Target: Nudix hydrolase domain-containing protein from Candidatus Falkowbacteria

Target sequence: MKENLTKVAFVYLQKDNKVLLLQEGGQLALGLWCVPGGHVDEGESFEQAAIRETVEESGYQVSLEKIIYQSLISNTEYKGGPRDTKEVELVIFKGVIIGGELKIDDQALDLKWFTKEEATKLPLRWGLLKNLILNN

Starting minibinder sequence: SEEEEEAEAKIDEAIEETIQKIREKMVEEGGGDSDRPKKIKERFQKVAKEAADDLEELEFLLKALRNVLEQM

Folding the sequences together gives this model.
Amino acid sequence: MKENLTKVAFVYLQKDNKVLLLQEGGQLALGLWCVPGGHVDEGESFEQAAIRETVEESGYQVSLEKIIYQSLISNTEYKGGPRDTKEVELVIFKGVIIGGELKIDDQALDLKWFTKEEATKLPLRWGLLKNLILNN
Amino acid sequence: SEEEEEAEAKIDEAIEETIQKIREKMVEEGGGDSDRPKKIKERFQKVAKEAADDLEELEFLLKALRNVLEQM
Repeated sequence: MKENLTKVAFVYLQKDNKVLLLQEGGQLALGLWCVPGGHVDEGESFEQAAIRETVEESGYQVSLEKIIYQSLISNTEYKGGPRDTKEVELVIFKGVIIGGELKIDDQALDLKWFTKEEATKLPLRWGLLKNLILNN
Repeated sequence: SEEEEEAEAKIDEAIEETIQKIREKMVEEGGGDSDRPKKIKERFQKVAKEAADDLEELEFLLKALRNVLEQM
């Protein structure tokens, strides 16, 4: 049961009507665009993971305003869990930049601010991201 | 099988060519002084080695890399 569920936390950042997206360098999501985030480590809350992963992947220190998406999704939809994962508990927070500076992680292909129009035309990692971008 | 090994070798060659093109475009766009193009190339090569015995994974990787190159 534990081996079939993965917990992940991501942060949606918006500034001047642009959204921060990274281009994934990972196997199943290679070349697809996503918000910063990743796995929740043992002993870590979703909030702690979201903040930690965002600074690691974007250089930005953030505070979290609210959850804007929370659901169980299949690992096929997630495109990145271990092969034996069946379901992923995905939480996406809306965040606010409180420090740091834009810095791309070694594992990402690119990290950019996009207008909402630009972002919704990208090859996005998850189908849910388009609605998320349009509604926030 | 010998047919499968030959197909894997051809896909491996196409993967390496595509990785090199991505690196070259990154160098052109980034001004040439950054370590990122080299690090990205090394990551792609590591992923290709992890897929080496699985033709379907190699085909998926090649398609994804070509998609990345097209976006550039």

All structures, and all gains, losses and neutral effects reported here, were computed rather than measured.

## Design 1

Arg36Ile+Ile40Leu+Val68Ser changed binder helices 2 and 3. Arg36 had packed against target Ile104 and hydrogen-bonded to the backbone of Asp105, Ala108 and Leu109, while Ile40 and Val68 rested on target Leu109. The combination was a large predicted setback for binding. No reliable pose emerged. Isoleucine cannot replace arginine's hydrogen bonds, and serine offers little hydrophobic surface, so either may have contributed.

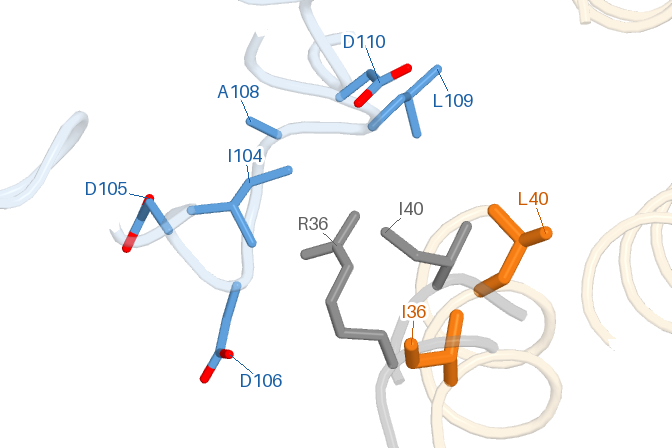
Arg36Ile and Ile40Leu overlaid on the parent pose near target Ile104, Asp105 and Leu109, with old side chains gray, new ones orange and target residues blue. Only one of the repeated predictions is pictured each time, with dashes for its possible hydrogen bonds; the text follows the consensus of the predictions, so the two can differ.

## Design 2

In Arg43Asn+Ala64Val, the original arginine had packed against and hydrogen-bonded to target Gln107 and the Gly25 backbone. Ala64 had touched target Leu30. The binder was expected to bind much less tightly and could not be placed with confidence. Asparagine may have been too short to reach both loops, or valine too bulky beside Leu30.

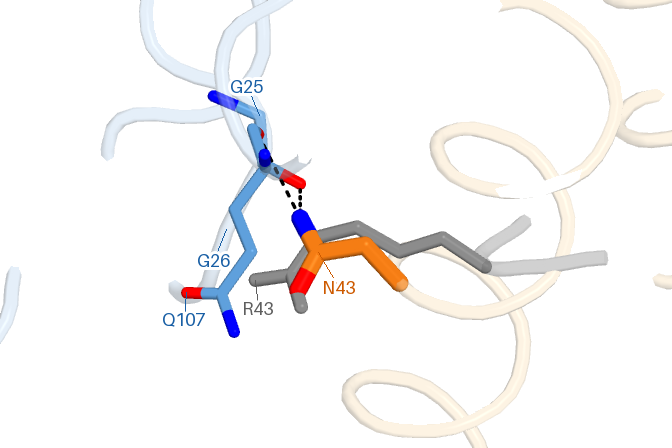
Arg43Asn with target Gly25, Gly26 and Gln107.

## Design 3

Arg43Leu+Glu50Asn replaced the same arginine and a helix 2 glutamate with no steady target contact. The pair was predicted to impair binding severely, and the pose was uncertain. Leucine's side chain cannot hydrogen-bond, making position 43 the likelier cause.

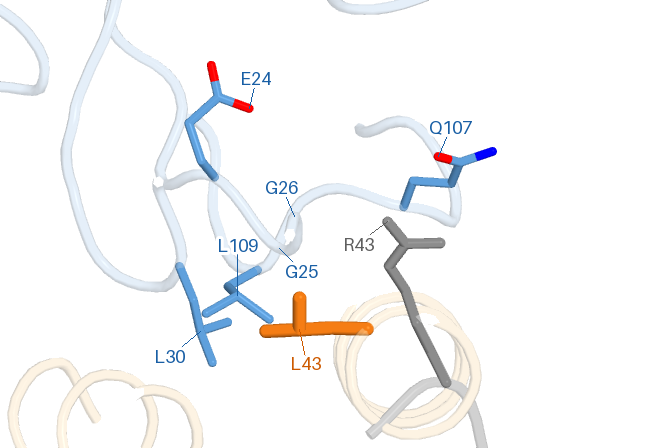
Arg43Leu overlaid on the parent pose near target Gly25 and Gln107.

## Design 4

Glu2Ser+Met26Gln changed two helix 1 residues, neither in steady contact with the target. The pair was a predicted improvement for binding and entered the parent sequence. The new residues also stayed off the target. Elsewhere, binder Lys25 gained a salt bridge to target Asp110, and Arg36 and Lys39 packed against target Asp106. Arg36 lost its bonds to the Asp105 and Leu109 backbone, and binder Phe44 left Leu109. Any benefit appeared indirect.

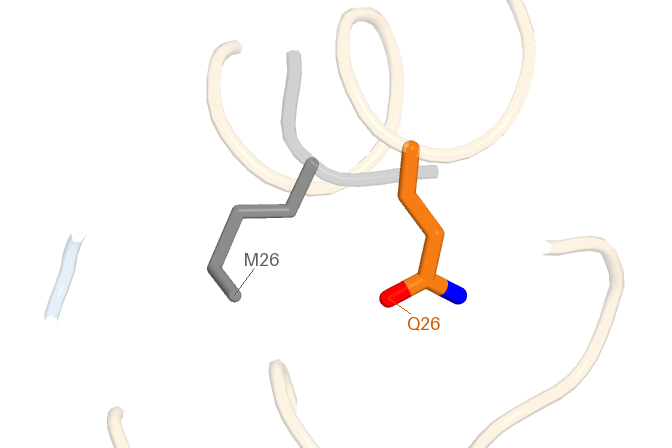
Met26Gln, with the old binder overlaid on the new pose and no target residue close enough to draw.

## Design 5

Ile22Pro+Val68His replaced a helix 1 residue that grazed target Leu109 and a valine that packed against target Leu30 and Leu109. Much weaker binding was expected, and no dependable pose was found. Proline may have disrupted the helix, while the larger, polar histidine probably suited the two leucines poorly.

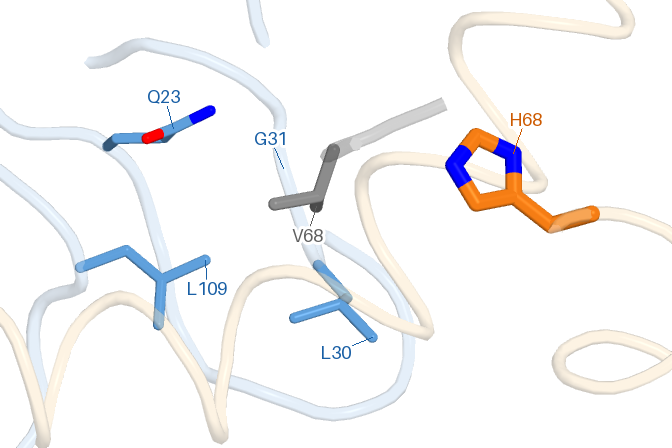
Val68His overlaid on the parent pose near target Leu30 and Leu109.

## Design 6

Before Lys39Arg+Gln71His, Lys39 had packed against target Asp106 and formed a salt bridge with it. Gln71, on helix 3, had touched target Pro123 and hydrogen-bonded to Gln23, Trp33 and the Gly31 backbone. The mutations were predicted to impair binding. Arg39 kept the salt bridge, but His71 retained only the Pro123 contact. Despite small shifts elsewhere, the best explanation seemed to be the loss of glutamine's amide, which both donates and accepts hydrogen bonds.

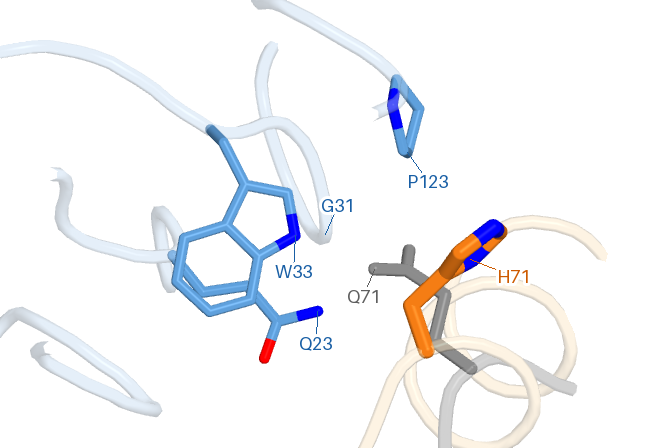
Gln71His with target Gln23, Gly31, Trp33 and Pro123.

## Design 7

Lys25Ala+Val47Gln+Ala64Ile altered all three helices, at residues that had contacted target Asp110, Gln27 and Leu30, respectively. Lys25 had also sat near the like-charged target Lys112. This was a major predicted setback, with no trustworthy pose. Losing the Asp110 salt bridge or crowding Leu30 could have explained it, though the effects were inseparable.

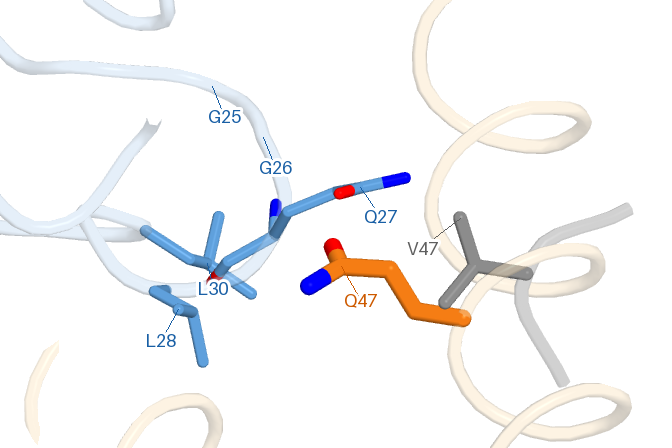
Val47Gln with target Gly25, Gly26, Gln27 and Leu30.

## Design 8

In Glu28Arg+Lys39Arg+Val47Tyr, Glu28 had lacked a steady target contact, Lys39 had paired with target Asp106, and Val47 had touched target Gln27. The binder was expected to bind more tightly and became the parent sequence. Tyr47 packed against target Gly26 and Gln27 and hydrogen-bonded to the backbone of Gly25 and Gln27. Arg39 kept the salt bridge, and Arg28 stayed off the target. Binder Phe44 regained Leu109, Val68 lost Leu30, and Glu29 came near the like-charged target Asp110. Tyrosine plausibly suited the accessible backbone of this glycine-rich loop, but its contribution was not isolated.

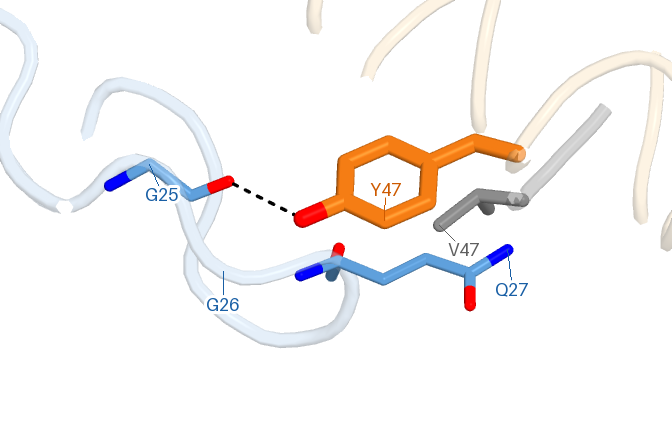
Val47Tyr with target Gly25, Gly26 and Gln27.

## Design 9

Ile40Glu+Arg43Phe replaced the isoleucine on target Leu109 and the arginine, which by then touched target Gln107 and hydrogen-bonded to the Asp106 backbone. The pair was predicted to impair binding greatly. The pose changed: Glu40 touched target Gly26 and bonded to the Gln27 backbone, while Phe43 met Gln27, Leu28 and Gly81. A charge beside leucine and a ring without hydrogen-bonding groups likely fitted the original site badly.

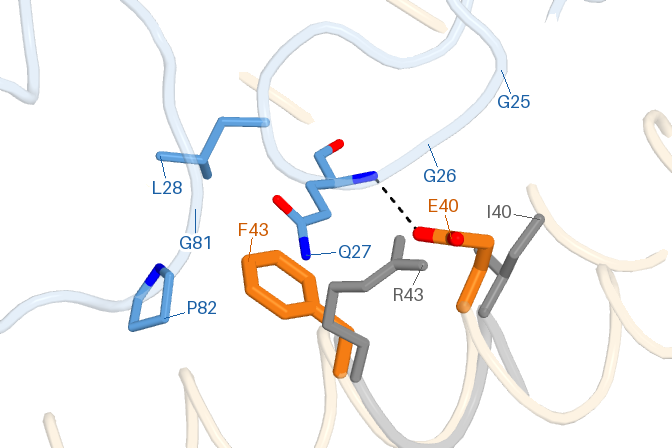
Arg43Phe and Ile40Glu near target Gly26, Gln27, Leu28 and Gly81, with the old binder overlaid on the new pose.

## Design 10

Lys25Val+Ile40Gln+Arg43Ser changed the binder residues facing target Asp110, Leu109 and Asp106/Gln107, respectively. Modelling indicated a large setback for binding and gave no convincing pose. Removing a salt bridge, a hydrophobic contact and a long hydrogen-bond donor together probably left too little to hold the binder.

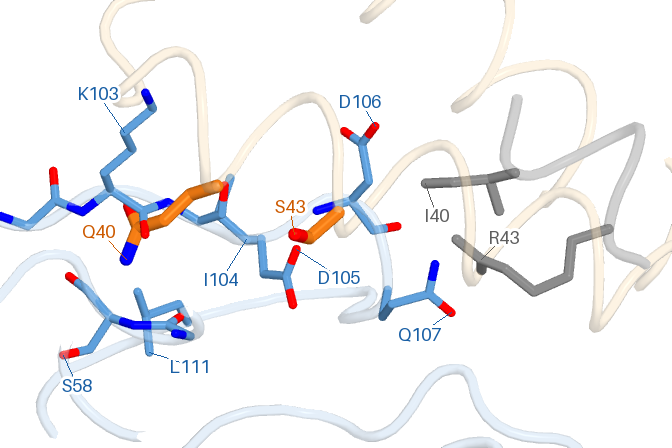
Arg43Ser and Ile40Gln overlaid on the parent pose near target Ile104, Asp106 and Gln107.

## Design 11

Arg39Lys+Arg43Tyr+Glu50Lys replaced both arginines contacting target Asp106 and a glutamate that brushed target Gln27. The binder was expected to bind far less tightly. Lys39 kept the salt bridge, and Lys50 still only brushed Gln27. Tyr43 packed against target Gly25, Gly26 and Gln107 without arginine's hydrogen bond, and binder Tyr47 lost its Gly25 bond and Gly26 contact. The two tyrosines may have competed for the same loop.

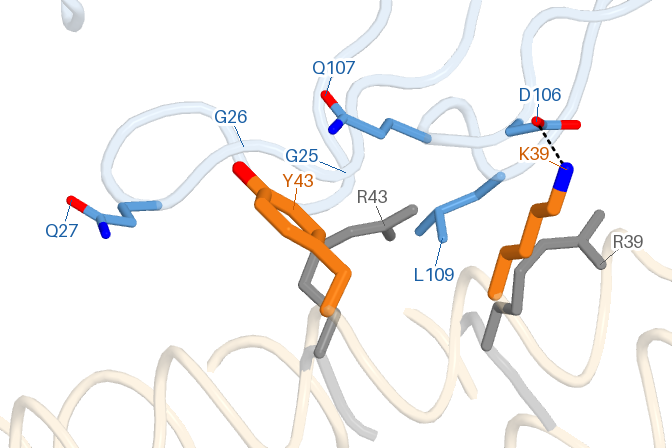
Arg43Tyr and Arg39Lys with target Gly25, Gly26, Asp106 and Gln107.

## Design 12

Lys25Arg+Glu70Ala changed the lysine paired with target Asp110 and a helix 3 residue without steady target contact. The pair was predicted to improve binding and joined the parent sequence. Arg25 kept the salt bridge, packed against Asp110 and added a hydrogen bond to the target Leu109 backbone, while Ala70 stayed clear. Arginine's broader set of donors was the likely explanation, although it was not tested alone.

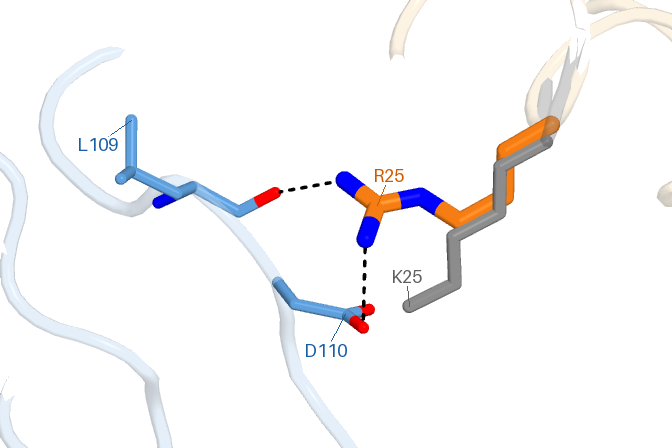
Lys25Arg with target Leu109 and Asp110.

## Design 13

Lys41Arg+Leu62Arg changed positions on helices 2 and 3 that had no steady target contact. The pair was a predicted setback for binding. Neither arginine engaged the target, and binder Glu29 moved away from target Asp110, so the contacts did not explain the loss. Replacing leucine may have disturbed the binder's own packing.

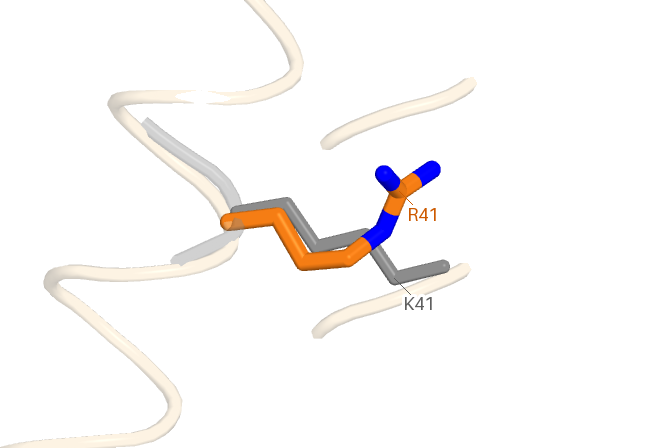
Lys41Arg, with no target residue close enough to draw.

## Design 14

Glu4Asn+Lys46Arg replaced residues on helices 1 and 2, both without steady target contact. The binder was expected to bind about as tightly, and the parent sequence was kept. Neither new side chain engaged the target. Binder Glu29 again left target Asp110, with no evident benefit.

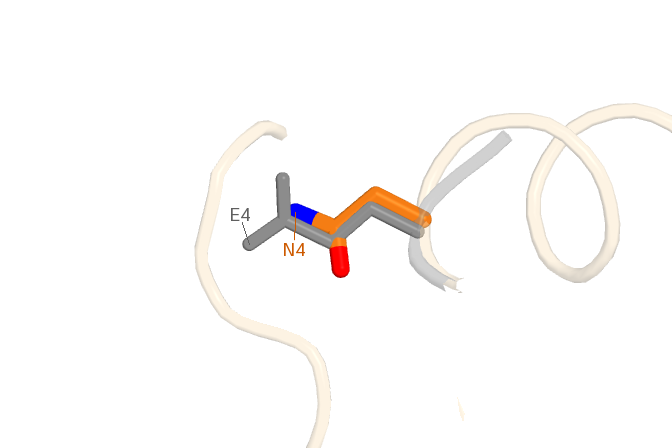
Glu4Asn, with no target residue near enough to show.

## Design 15

Glu6Lys+Gln20Arg changed two helix 1 residues that lay off the interface. They made little difference to predicted binding and were not retained. Both remained off the target, suggesting that added positive charge offered little without a partner.

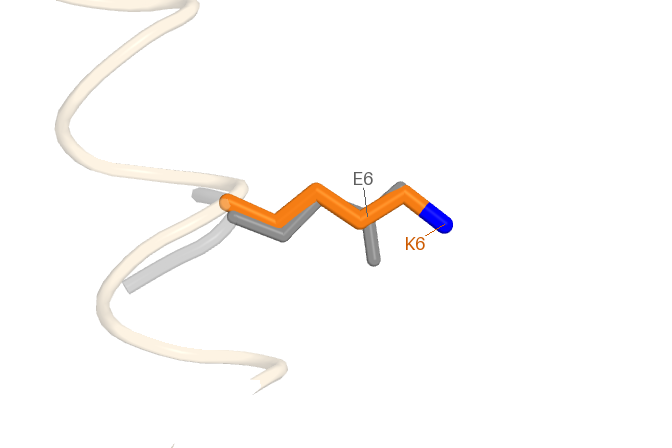
Glu6Lys, with no target residue within drawing range.

## Design 16

Before Phe44Leu+Tyr47Val, Phe44 had packed against target Leu30 and Leu109, and Tyr47 had held the target loop from Gly25 to Gln27. The pair was a predicted setback for binding. Leu44 reached only Leu30, Val47 made no steady contact, and binder Ile40 lost Leu109. The smaller side chains apparently covered too little of the site.

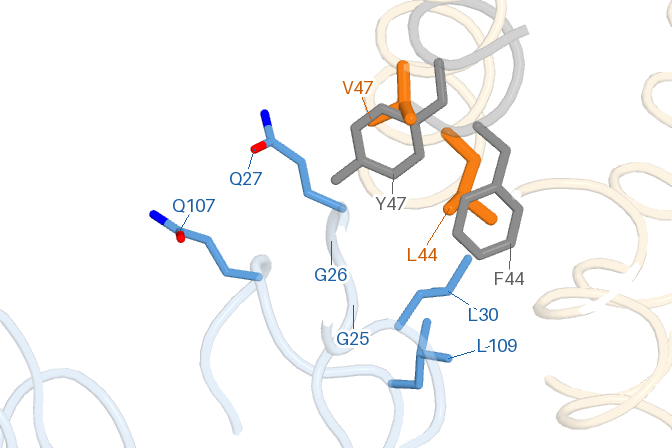
Phe44Leu and Tyr47Val with target Gly25, Gln27, Leu30 and Leu109.

## Final sequence and target preferences

Design 12 was the best overall, with a confidently modelled interface and far better predicted binding than the start. It carried Glu2Ser+Lys25Arg+Met26Gln+Glu28Arg+Lys39Arg+Val47Tyr+Glu70Ala.

Final sequence: SSEEEEAEAKIDEAIEETIQKIRERQVREGGGDSDRPKRIKERFQKYAKEAADDLEELEFLLKALRNVLAQM

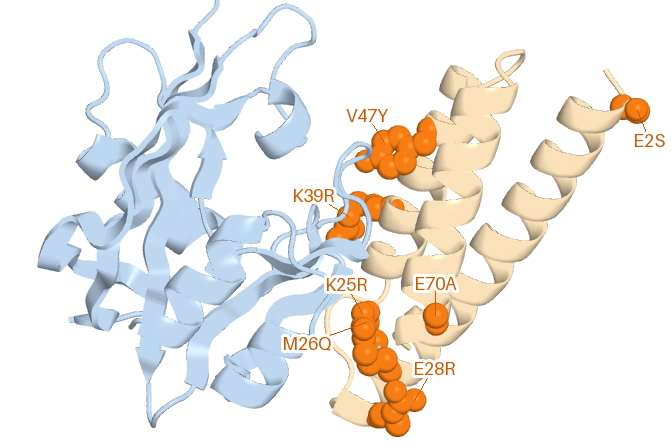
The final complex, with the target pale blue, the binder pale orange and side chains differing from the start as orange spheres.

The predictions favored hydrophobic cover for target Leu30 and Leu109, supplied by binder Ile40, Phe44, Ala64, Leu65 and Val68. Around it they favored long, positively charged donors: Arg25 at target Asp110, Arg or Lys39 at Asp106, and Arg36 and Arg43 along the backbone from Asp105 to Ala108. Binder Tyr47 suited the target's glycine-rich loop, and Gln71 supplied an amide for target Gln23, Gly31 and Trp33.

Because mutations always came in combination, individual preferences remained inferences. The predictions argued against replacing Arg43, Arg36 or Gln71, removing the positive charge at binder position 25, enlarging Ala64, shrinking Phe44 and Tyr47, or putting polar side chains at binder positions 40 and 68.